The target is a histidine kinase from Pseudomonas, possibly just one domain of it.

Target sequence: MHQPYVLIHQARPSHQILLHQALNAQGMFHVRISETSADLDACLNADHRPDLLILDHAMPTRAGLALLEQQHRTRALLFVGQATPERRNLAQEARNRGLWVLAELPWPLSMPSLQRALQALQVRPWRRIQTVTSAPHAH

Starting minibinder: SKKEQALRNTFRLIEAVIDDPDTEPAEALLDLADFAVILDELDKQLRRQLAATPPGSPKALTLESFIREAARLREKVAARQAELQ

Predicted complex (target, then binder):
Amino acid sequence: MHQPYVLIHQARPSHQILLHQALNAQGMFHVRISETSADLDACLNADHRPDLLILDHAMPTRAGLALLEQQHRTRALLFVGQATPERRNLAQEARNRGLWVLAELPWPLSMPSLQRALQALQVRPWRRIQTVTSAPHAH
Amino acid sequence: SKKEQALRNTFRLIEAVIDDPDTEPAEALLDLADFAVILDELDKQLRRQLAATPPGSPKALTLESFIREAARLREKVAARQAELQ
């Protein structure tokens, strides 16, 4: 059984904990929190790549753009937080680069909206090898 | 269970943030406000689950333990808010 591996990168501790608890409420328990850019880089360069990266929509524009240039290392993105009209929309920049953005969610976090975004992740991410090996344990 | 371990971890992380002596008071107050909301919502959810659980069962005892911990942390949040105001 594959649990999606989720990496949270948010600057504020209460937001980190809110997202972690919300994911656990959706049955996702393979969750890691990255507090710094260095820790984020280490997590993204590790052998097990995250299936979902949750980014702070309010992160500094330069840091966000640099991250997106290297983001072939995760399957999907979710932006949480308030994008300001004065900044480049990092979610749109990710889409322009062909990255899979599940949603842009504001604070306070809507559990129905989060659930809908996560459902999209569960439908798409399987591979042909996984289906070909069959499930002999079903008996 | 994974849900039980996850909730224990949530409580531990909340308490570690409350107890951090190096956090600036203004930033701490923002976190504390969020924690009050989280803990109030958890209390409501836990009490709903308890009401649907046979009294005295192992699950009910675990839920009661979590309700007590949420209440303890909620009091700690309020006390810390009062200290920083």
């Amino acid at each position: 059984m594959h649990q999606p591996y989720v990496l949270i990168h948010q600057a504020r501790p209460s937001h980190q904990i809110l997202l972690h608890q919300a994911l656990n409420a959706q049955g996702m328990f393979h969750v890691r929190i990255s507090e710094t850019s260095a820790d984020l880089d280490a997590c993204l360069n590790a052998d097990h790549r995250p299936d979902l990266l949750i980014l702070d929509h309010a992160m500094p524009t330069r840091a966000g753009l640099a991250l997106l240039e290297q983001q072939h290392r995760t399957r999907a993105l979710l932006f949480v937080g308030q994008a300001t009209p004065e900044r480049r929309n990092l979610a749109q920049e990710a889409r322009n680069r062909g990255l899979w953005v599940l949603a842009e969610l504001p604070w306070p976090l809507s559990m129905p909206s989060l659930q809908r975004a996560l459902q999209a992740l569960q439908v798409r991410p399987w591979r042909r090898i996984q289906t070909v090996t069959s499930a002999p344990h079903a008996h | 269970s994974k849900k039980e371990q996850a909730l224990r971890n949530t409580f531990r992380l909340i308490e570690a943030v409350i107890d951090d002596p190096d956090t600036e008071p203004a930033e701490a107050l923002l976190d504390l406000a969020d924690f009050a909301v989280i803990l109030d919502e958890l209390d409501k959810q836990l009490r709903r689950q308890l009401a649907a659980t046979p009294p005295g069962s192992p699950k009910a005892l675990t839920l009661e333990s979590f309700i007590r911990e949420a209440a303890r942390l909620r009091e700690k949040v309020a006390a810390r808010q009062a200290e920083l105001q």

All structures and binding effects below are computed, and none is measured.

The first candidate is K2I. Binder Lys2, in helix 1, rests against target Phe29. The variant should bind less tightly than the incumbent, which is the starting design. Ile2 still touches Phe29, so the contacts don't explain the drop, though a short, branched, uncharged side chain may suit this spot less well.

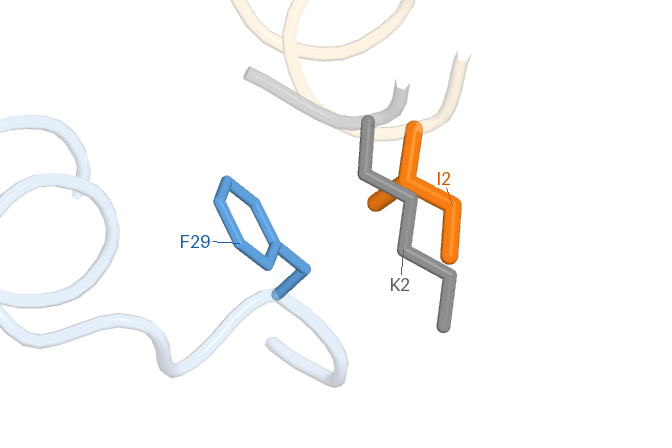
K2I beside target Phe29, with the old side chain in gray, the new one in orange and target residues in blue. Dashes in these pictures mark polar contacts in a single prediction; the text counts only contacts that most of the models share.

F35Y changes binder Phe35, in helix 2, which lies against target Ser14 and Ile17. Given this change, the model expects greatly diminished binding. It cannot place the variant on the target with confidence. Tyrosine adds only a hydroxyl, so the ring probably occupies a snug spot with no room or hydrogen-bond partner for one.

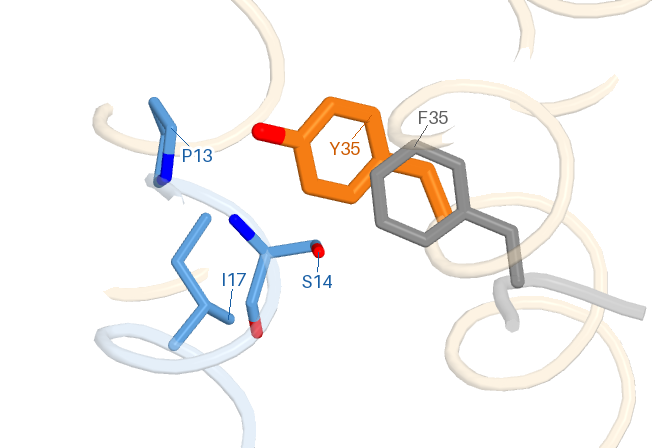
F35Y with target Pro13, Ser14 and Ile17.

D31S replaces a well-connected residue in helix 2. Binder Asp31 forms a salt bridge with target Arg12, touches Pro13 and Ser14, and hydrogen-bonds to Ser14, including its backbone. The predicted outcome is essentially no change, and the incumbent stays. Ser31 only grazes Arg12 and Ser14. Elsewhere, binder Thr10 picks up target Gln21, while binder Val17 leaves Pro13. The aspartate may contribute less than its contacts suggest, perhaps because stripping water from a charged group costs much of what its bonds return.

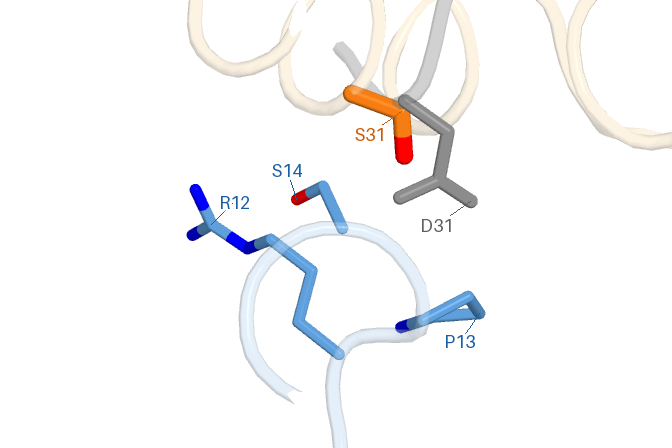
D31S with target Arg12, Pro13 and Ser14.

One helical turn along comes D34H. Binder Asp34 also pairs with the charge of target Arg12, and it both touches and hydrogen-bonds to Ser14. Here the change lowers predicted binding. No reliable pose emerges, but a plausible reading is that the bulkier histidine ring fits poorly beside these target residues.

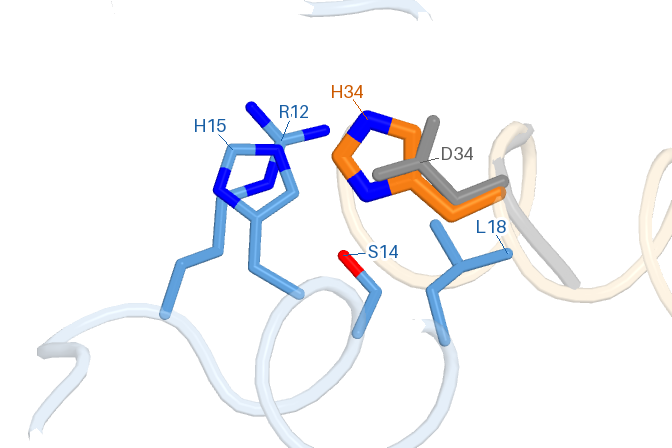
D34H laid onto the earlier design's pose, with target Arg12, Ser14, His15 and Leu18.

K2R returns to binder Lys2 and its contact with target Phe29. This variant should bind far more tightly, and it becomes the incumbent. Arg2 keeps the Phe29 contact and binder Ala6 loses its own, which hardly accounts for so large a gain. Arginine's flat, charged guanidinium group often sits well against aromatic rings, and that could explain why it outdoes both lysine and isoleucine.

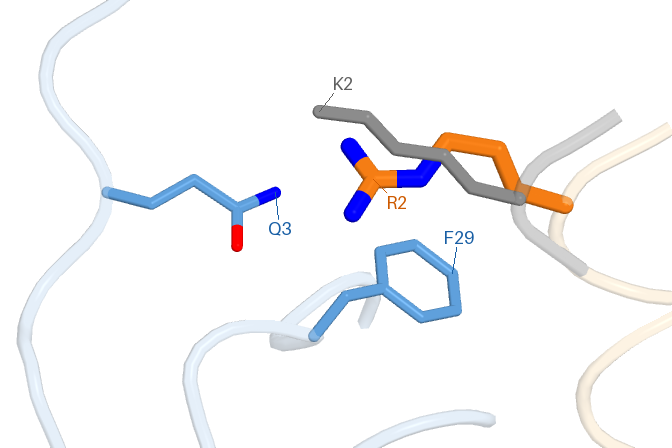
K2R with target Gln3 and Phe29.

F35Y is now tried with Arg2 in place, again altering the binder ring that meets target Ser14 and Ile17. The model expects binding to fall sharply. Once more the pose is uncertain. Getting the same result in both backgrounds supports the idea that this site cannot accommodate the hydroxyl.

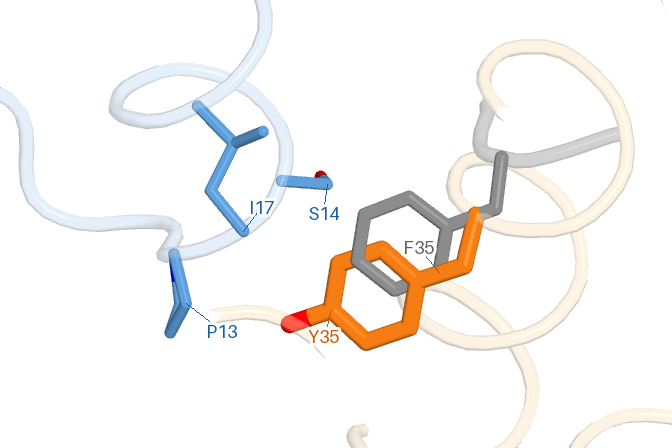
F35Y in the Arg2 design, with target Pro13, Ser14 and Ile17.

V17I lengthens binder Val17, a helix 1 residue that sits against target Pro13. The computed outcome is a large loss. The model finds no convincing arrangement of the complex, so any reason is tentative. Even one extra carbon may crowd Pro13 or disturb the packing between the binder's own helices.

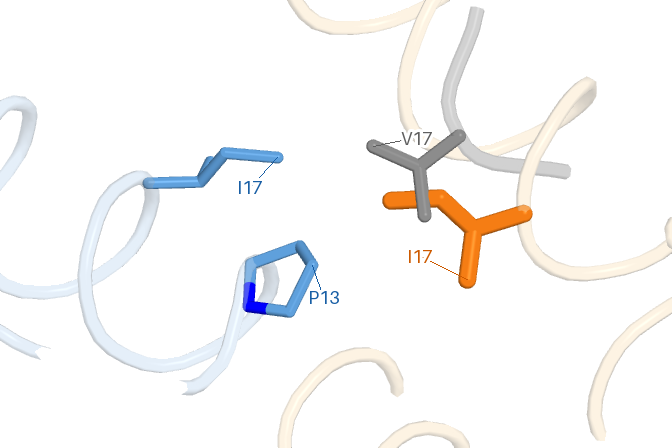
V17I with target Pro13 and Ile17.

L42K puts a charge on helix 2, where binder Leu42 just brushes target Gln21. The change lowers predicted binding substantially. Lys42 is equally marginal against Gln21, while binder Asp31 gains a packing contact with Arg12 and binder Ala6 loses Asn24. Leucine may matter mainly for holding the binder's helices together, a job that a charged side chain does poorly.

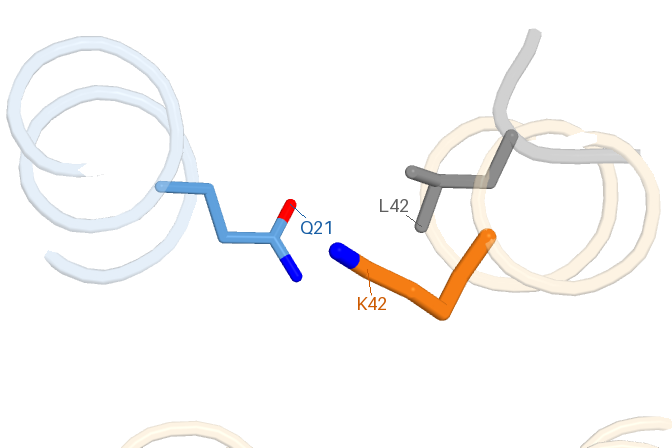
L42K beside target Gln21.

The next candidate is K3Q. Binder Lys3, in helix 1, makes only glancing contact with target Asn24, Ala25 and Phe29. The variant should bind about as well as the incumbent, and it is not carried forward. Gln3 hydrogen-bonds to the backbone of Asn24. At the rim of an interface, such a bond probably just replaces one made to water.

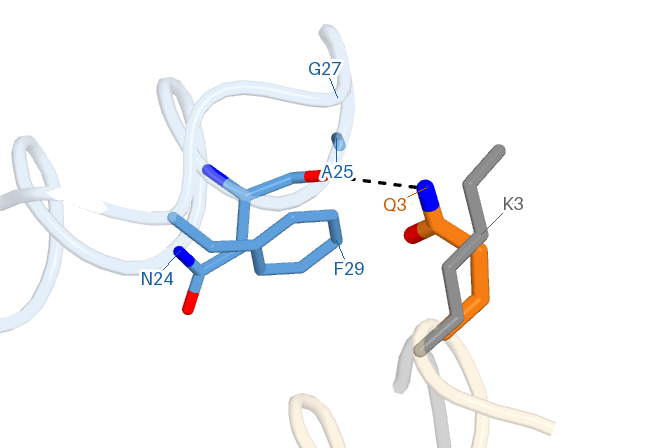
K3Q with target Asn24, Ala25, Gly27 and Phe29.

L7A trims binder Leu7, a helix 1 residue with no consistent target contact. Given this change, the model expects much weaker binding. It also cannot settle on a pose. Leucine likely supports the binder's fold, and alanine would leave a gap behind the binding face.

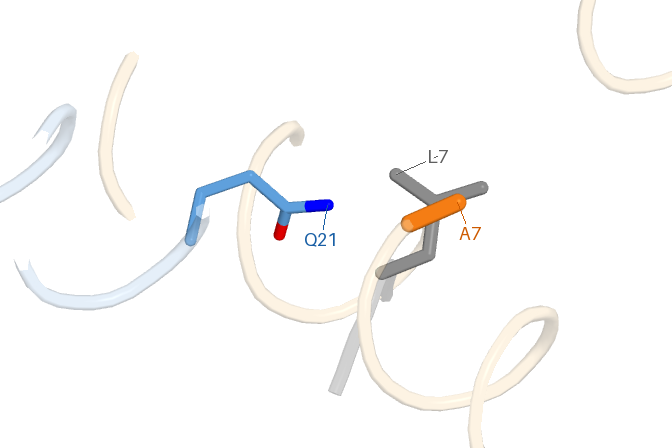
L7A near target Gln21.

L7F instead enlarges the same leucine, which sits back from the target. The predicted outcome is a heavy loss. Phe7 makes no lasting target contact either, and binder Arg2 and Ala6 lose their hold on Phe29 and Asn24, respectively. Since both smaller and larger side chains fare badly, leucine seems to be the size that keeps helix 1 in position.

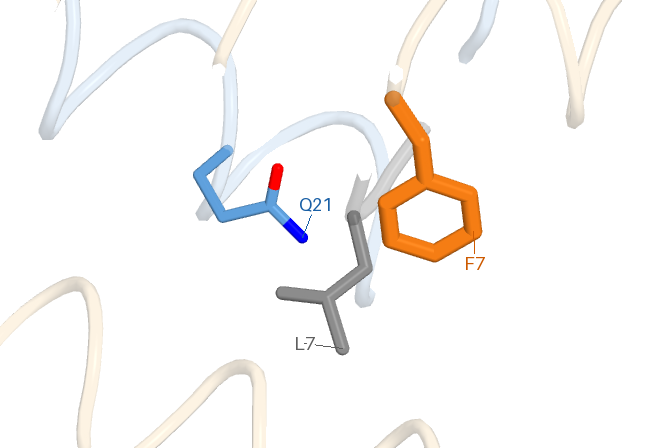
L7F near target Gln21.

K3R revisits binder Lys3 and its light touch on target Asn24, Ala25 and Phe29. Here the change keeps predicted binding steady, so lysine stays. Arg3 settles against Phe29, yet without the benefit that arginine brings at position 2. With lysine, glutamine and arginine all comparable, position 3 looks tolerant of long polar side chains.

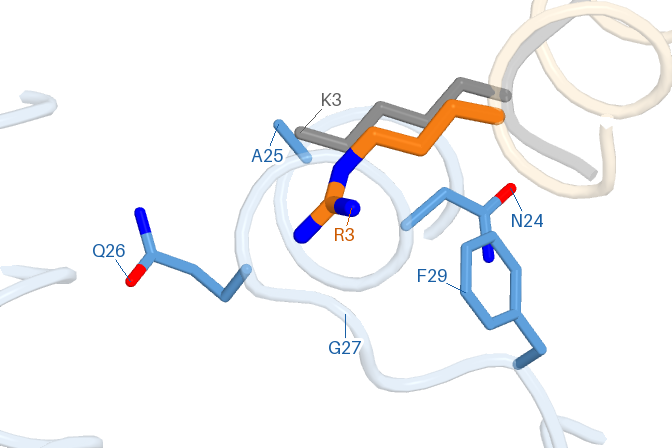
K3R with target Asn24, Ala25, Gln26, Gly27 and Phe29.

D34A removes the binder carboxylate that forms a salt bridge with target Arg12 and a hydrogen bond with Ser14. The variant should bind roughly as tightly as the incumbent, which is retained. Ala34 merely skims target Ser14, His15 and Leu18. However, binder Glu27 now makes a salt bridge and a backbone hydrogen bond with Arg12, and binder Glu41 reaches target Met111. These contacts may compensate. The result also suggests that histidine's trouble here is bulk more than the missing charge.

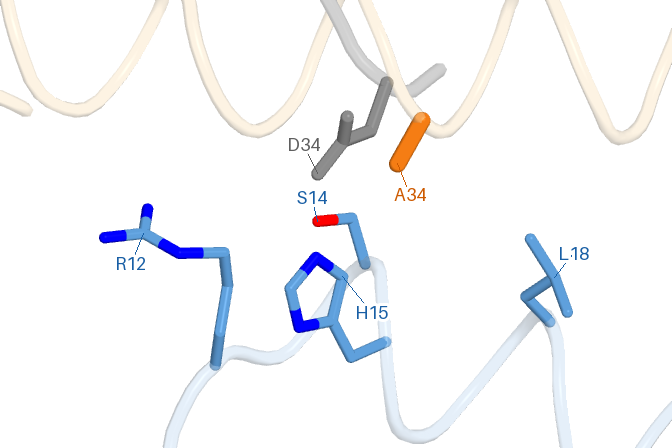
D34A with target Arg12, Ser14, His15 and Leu18.

D31N swaps an acid for its amide at binder Asp31, which bridges to target Arg12, contacts Pro13 and hydrogen-bonds to Ser14. The model expects improved binding, and this candidate takes over as the incumbent. Asn31 gives up Arg12 and Pro13 but stays against Ser14, keeping the hydrogen bonds, including the one to the backbone. It probably preserves the useful bonding without the cost of burying a charge. Serine sheds the charge too but loses those bonds, which could be why it only breaks even.

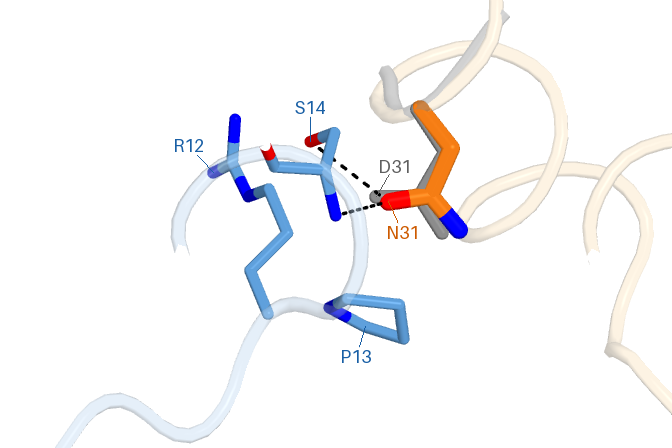
D31N with target Arg12, Pro13 and Ser14.

T10L changes binder Thr10, in helix 1, where it leans on target Gln21. The computed outcome is a steep loss. Leu10 still meets Gln21, but binder Lys3 loses a hydrogen bond that it makes to the backbone of target Ala25 in the incumbent. The larger side chain may push helix 1 out of place, and it offers no hydroxyl to the glutamine's amide.

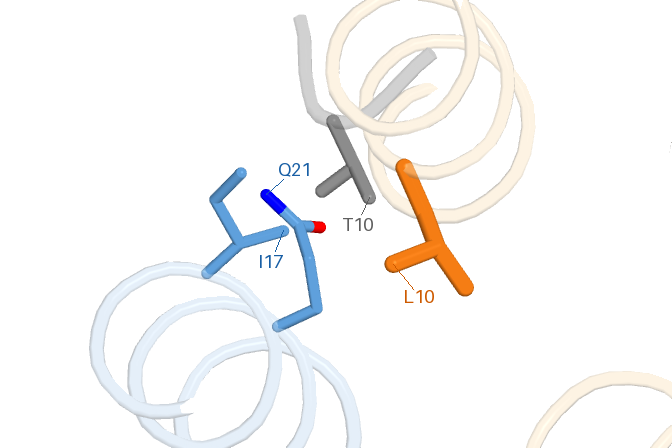
T10L with target Ile17 and Gln21.

I38F puts an aromatic ring at binder Ile38, a helix 2 residue in contact with target Leu18. The change raises predicted binding and is kept as the new incumbent. Phe38 covers both Leu18 and Gln21. Binder Phe35 now also reaches Leu18 and binder Val37 meets target Pro108, although binder Lys3 comes off Phe29. The ring appears to fill space that isoleucine leaves open, extending the nonpolar contact around Leu18.

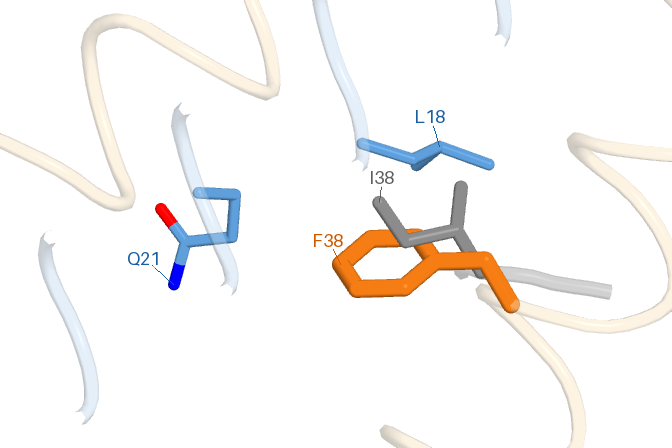
I38F with target Leu18 and Gln21.

A70V alters binder Ala70, in helix 3, which has no regular contact with the target. The variant should bind about as well as the incumbent, and it is not adopted. Val70 also stays clear of the target, so the binder apparently absorbs the extra bulk without disturbing its binding face.

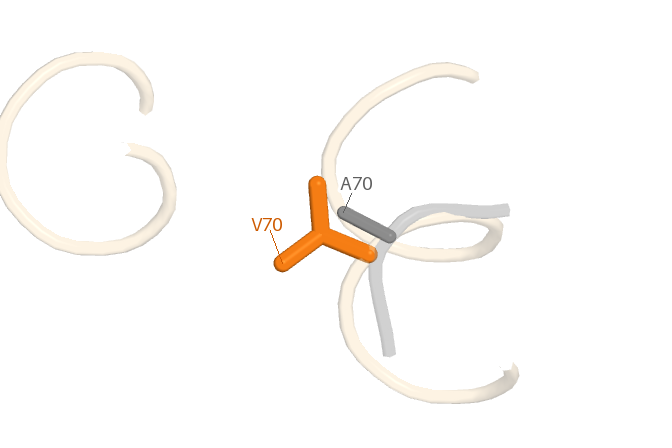
A70V, with no target residue close enough to draw.

The best design overall carries K2R, D31N and I38F. It is predicted to bind far better than the starting design, and its interface is modelled with confidence.

Final minibinder: SRKEQALRNTFRLIEAVIDDPDTEPAEALLNLADFAVFLDELDKQLRRQLAATPPGSPKALTLESFIREAARLREKVAARQAELQ

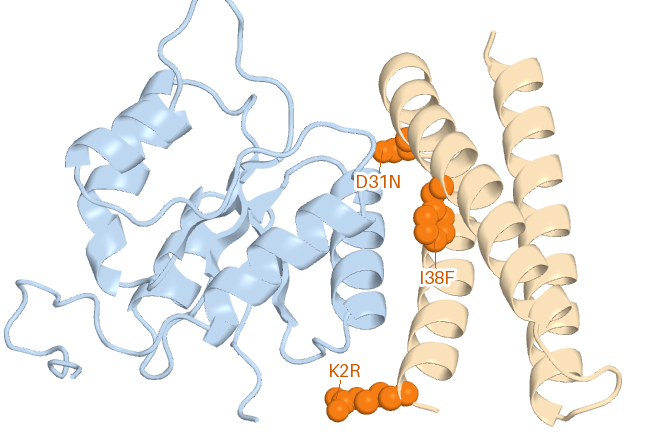
The whole final complex, with the target in pale blue, the binder in pale orange and the side chains that differ from the start as orange spheres.

For this target, the predictions favor a binder that lays helices 1 and 2 along the stretch from target Arg12 to Phe29. The nonpolar center, target Ile17 and Leu18, is covered by binder Leu13, Phe35 and Phe38, with Val37 reaching target Pro108. Phenylalanine is preferred at both 35 and 38.

At the polar end, the predictions favor a neutral amide at binder position 31 to hydrogen-bond with target Ser14. Binder Asp34 pairs with target Arg12 and bonds to Ser14 and His15, though alanine is tolerated there in the background tested. Toward the other end, they favor a small polar threonine at binder position 10, which hydrogen-bonds to target Gln21 in the final model, and arginine at position 2 against target Phe29. Binder positions 3 and 70 accept the substitutions tried.

The predictions argue against isoleucine at binder positions 2 and 17, leucine at 10, histidine at 34 and tyrosine at 35. They also favor leaving binder Leu7 and Leu42 alone: these residues make little or no contact with the target, yet every replacement tried is computed to weaken binding greatly.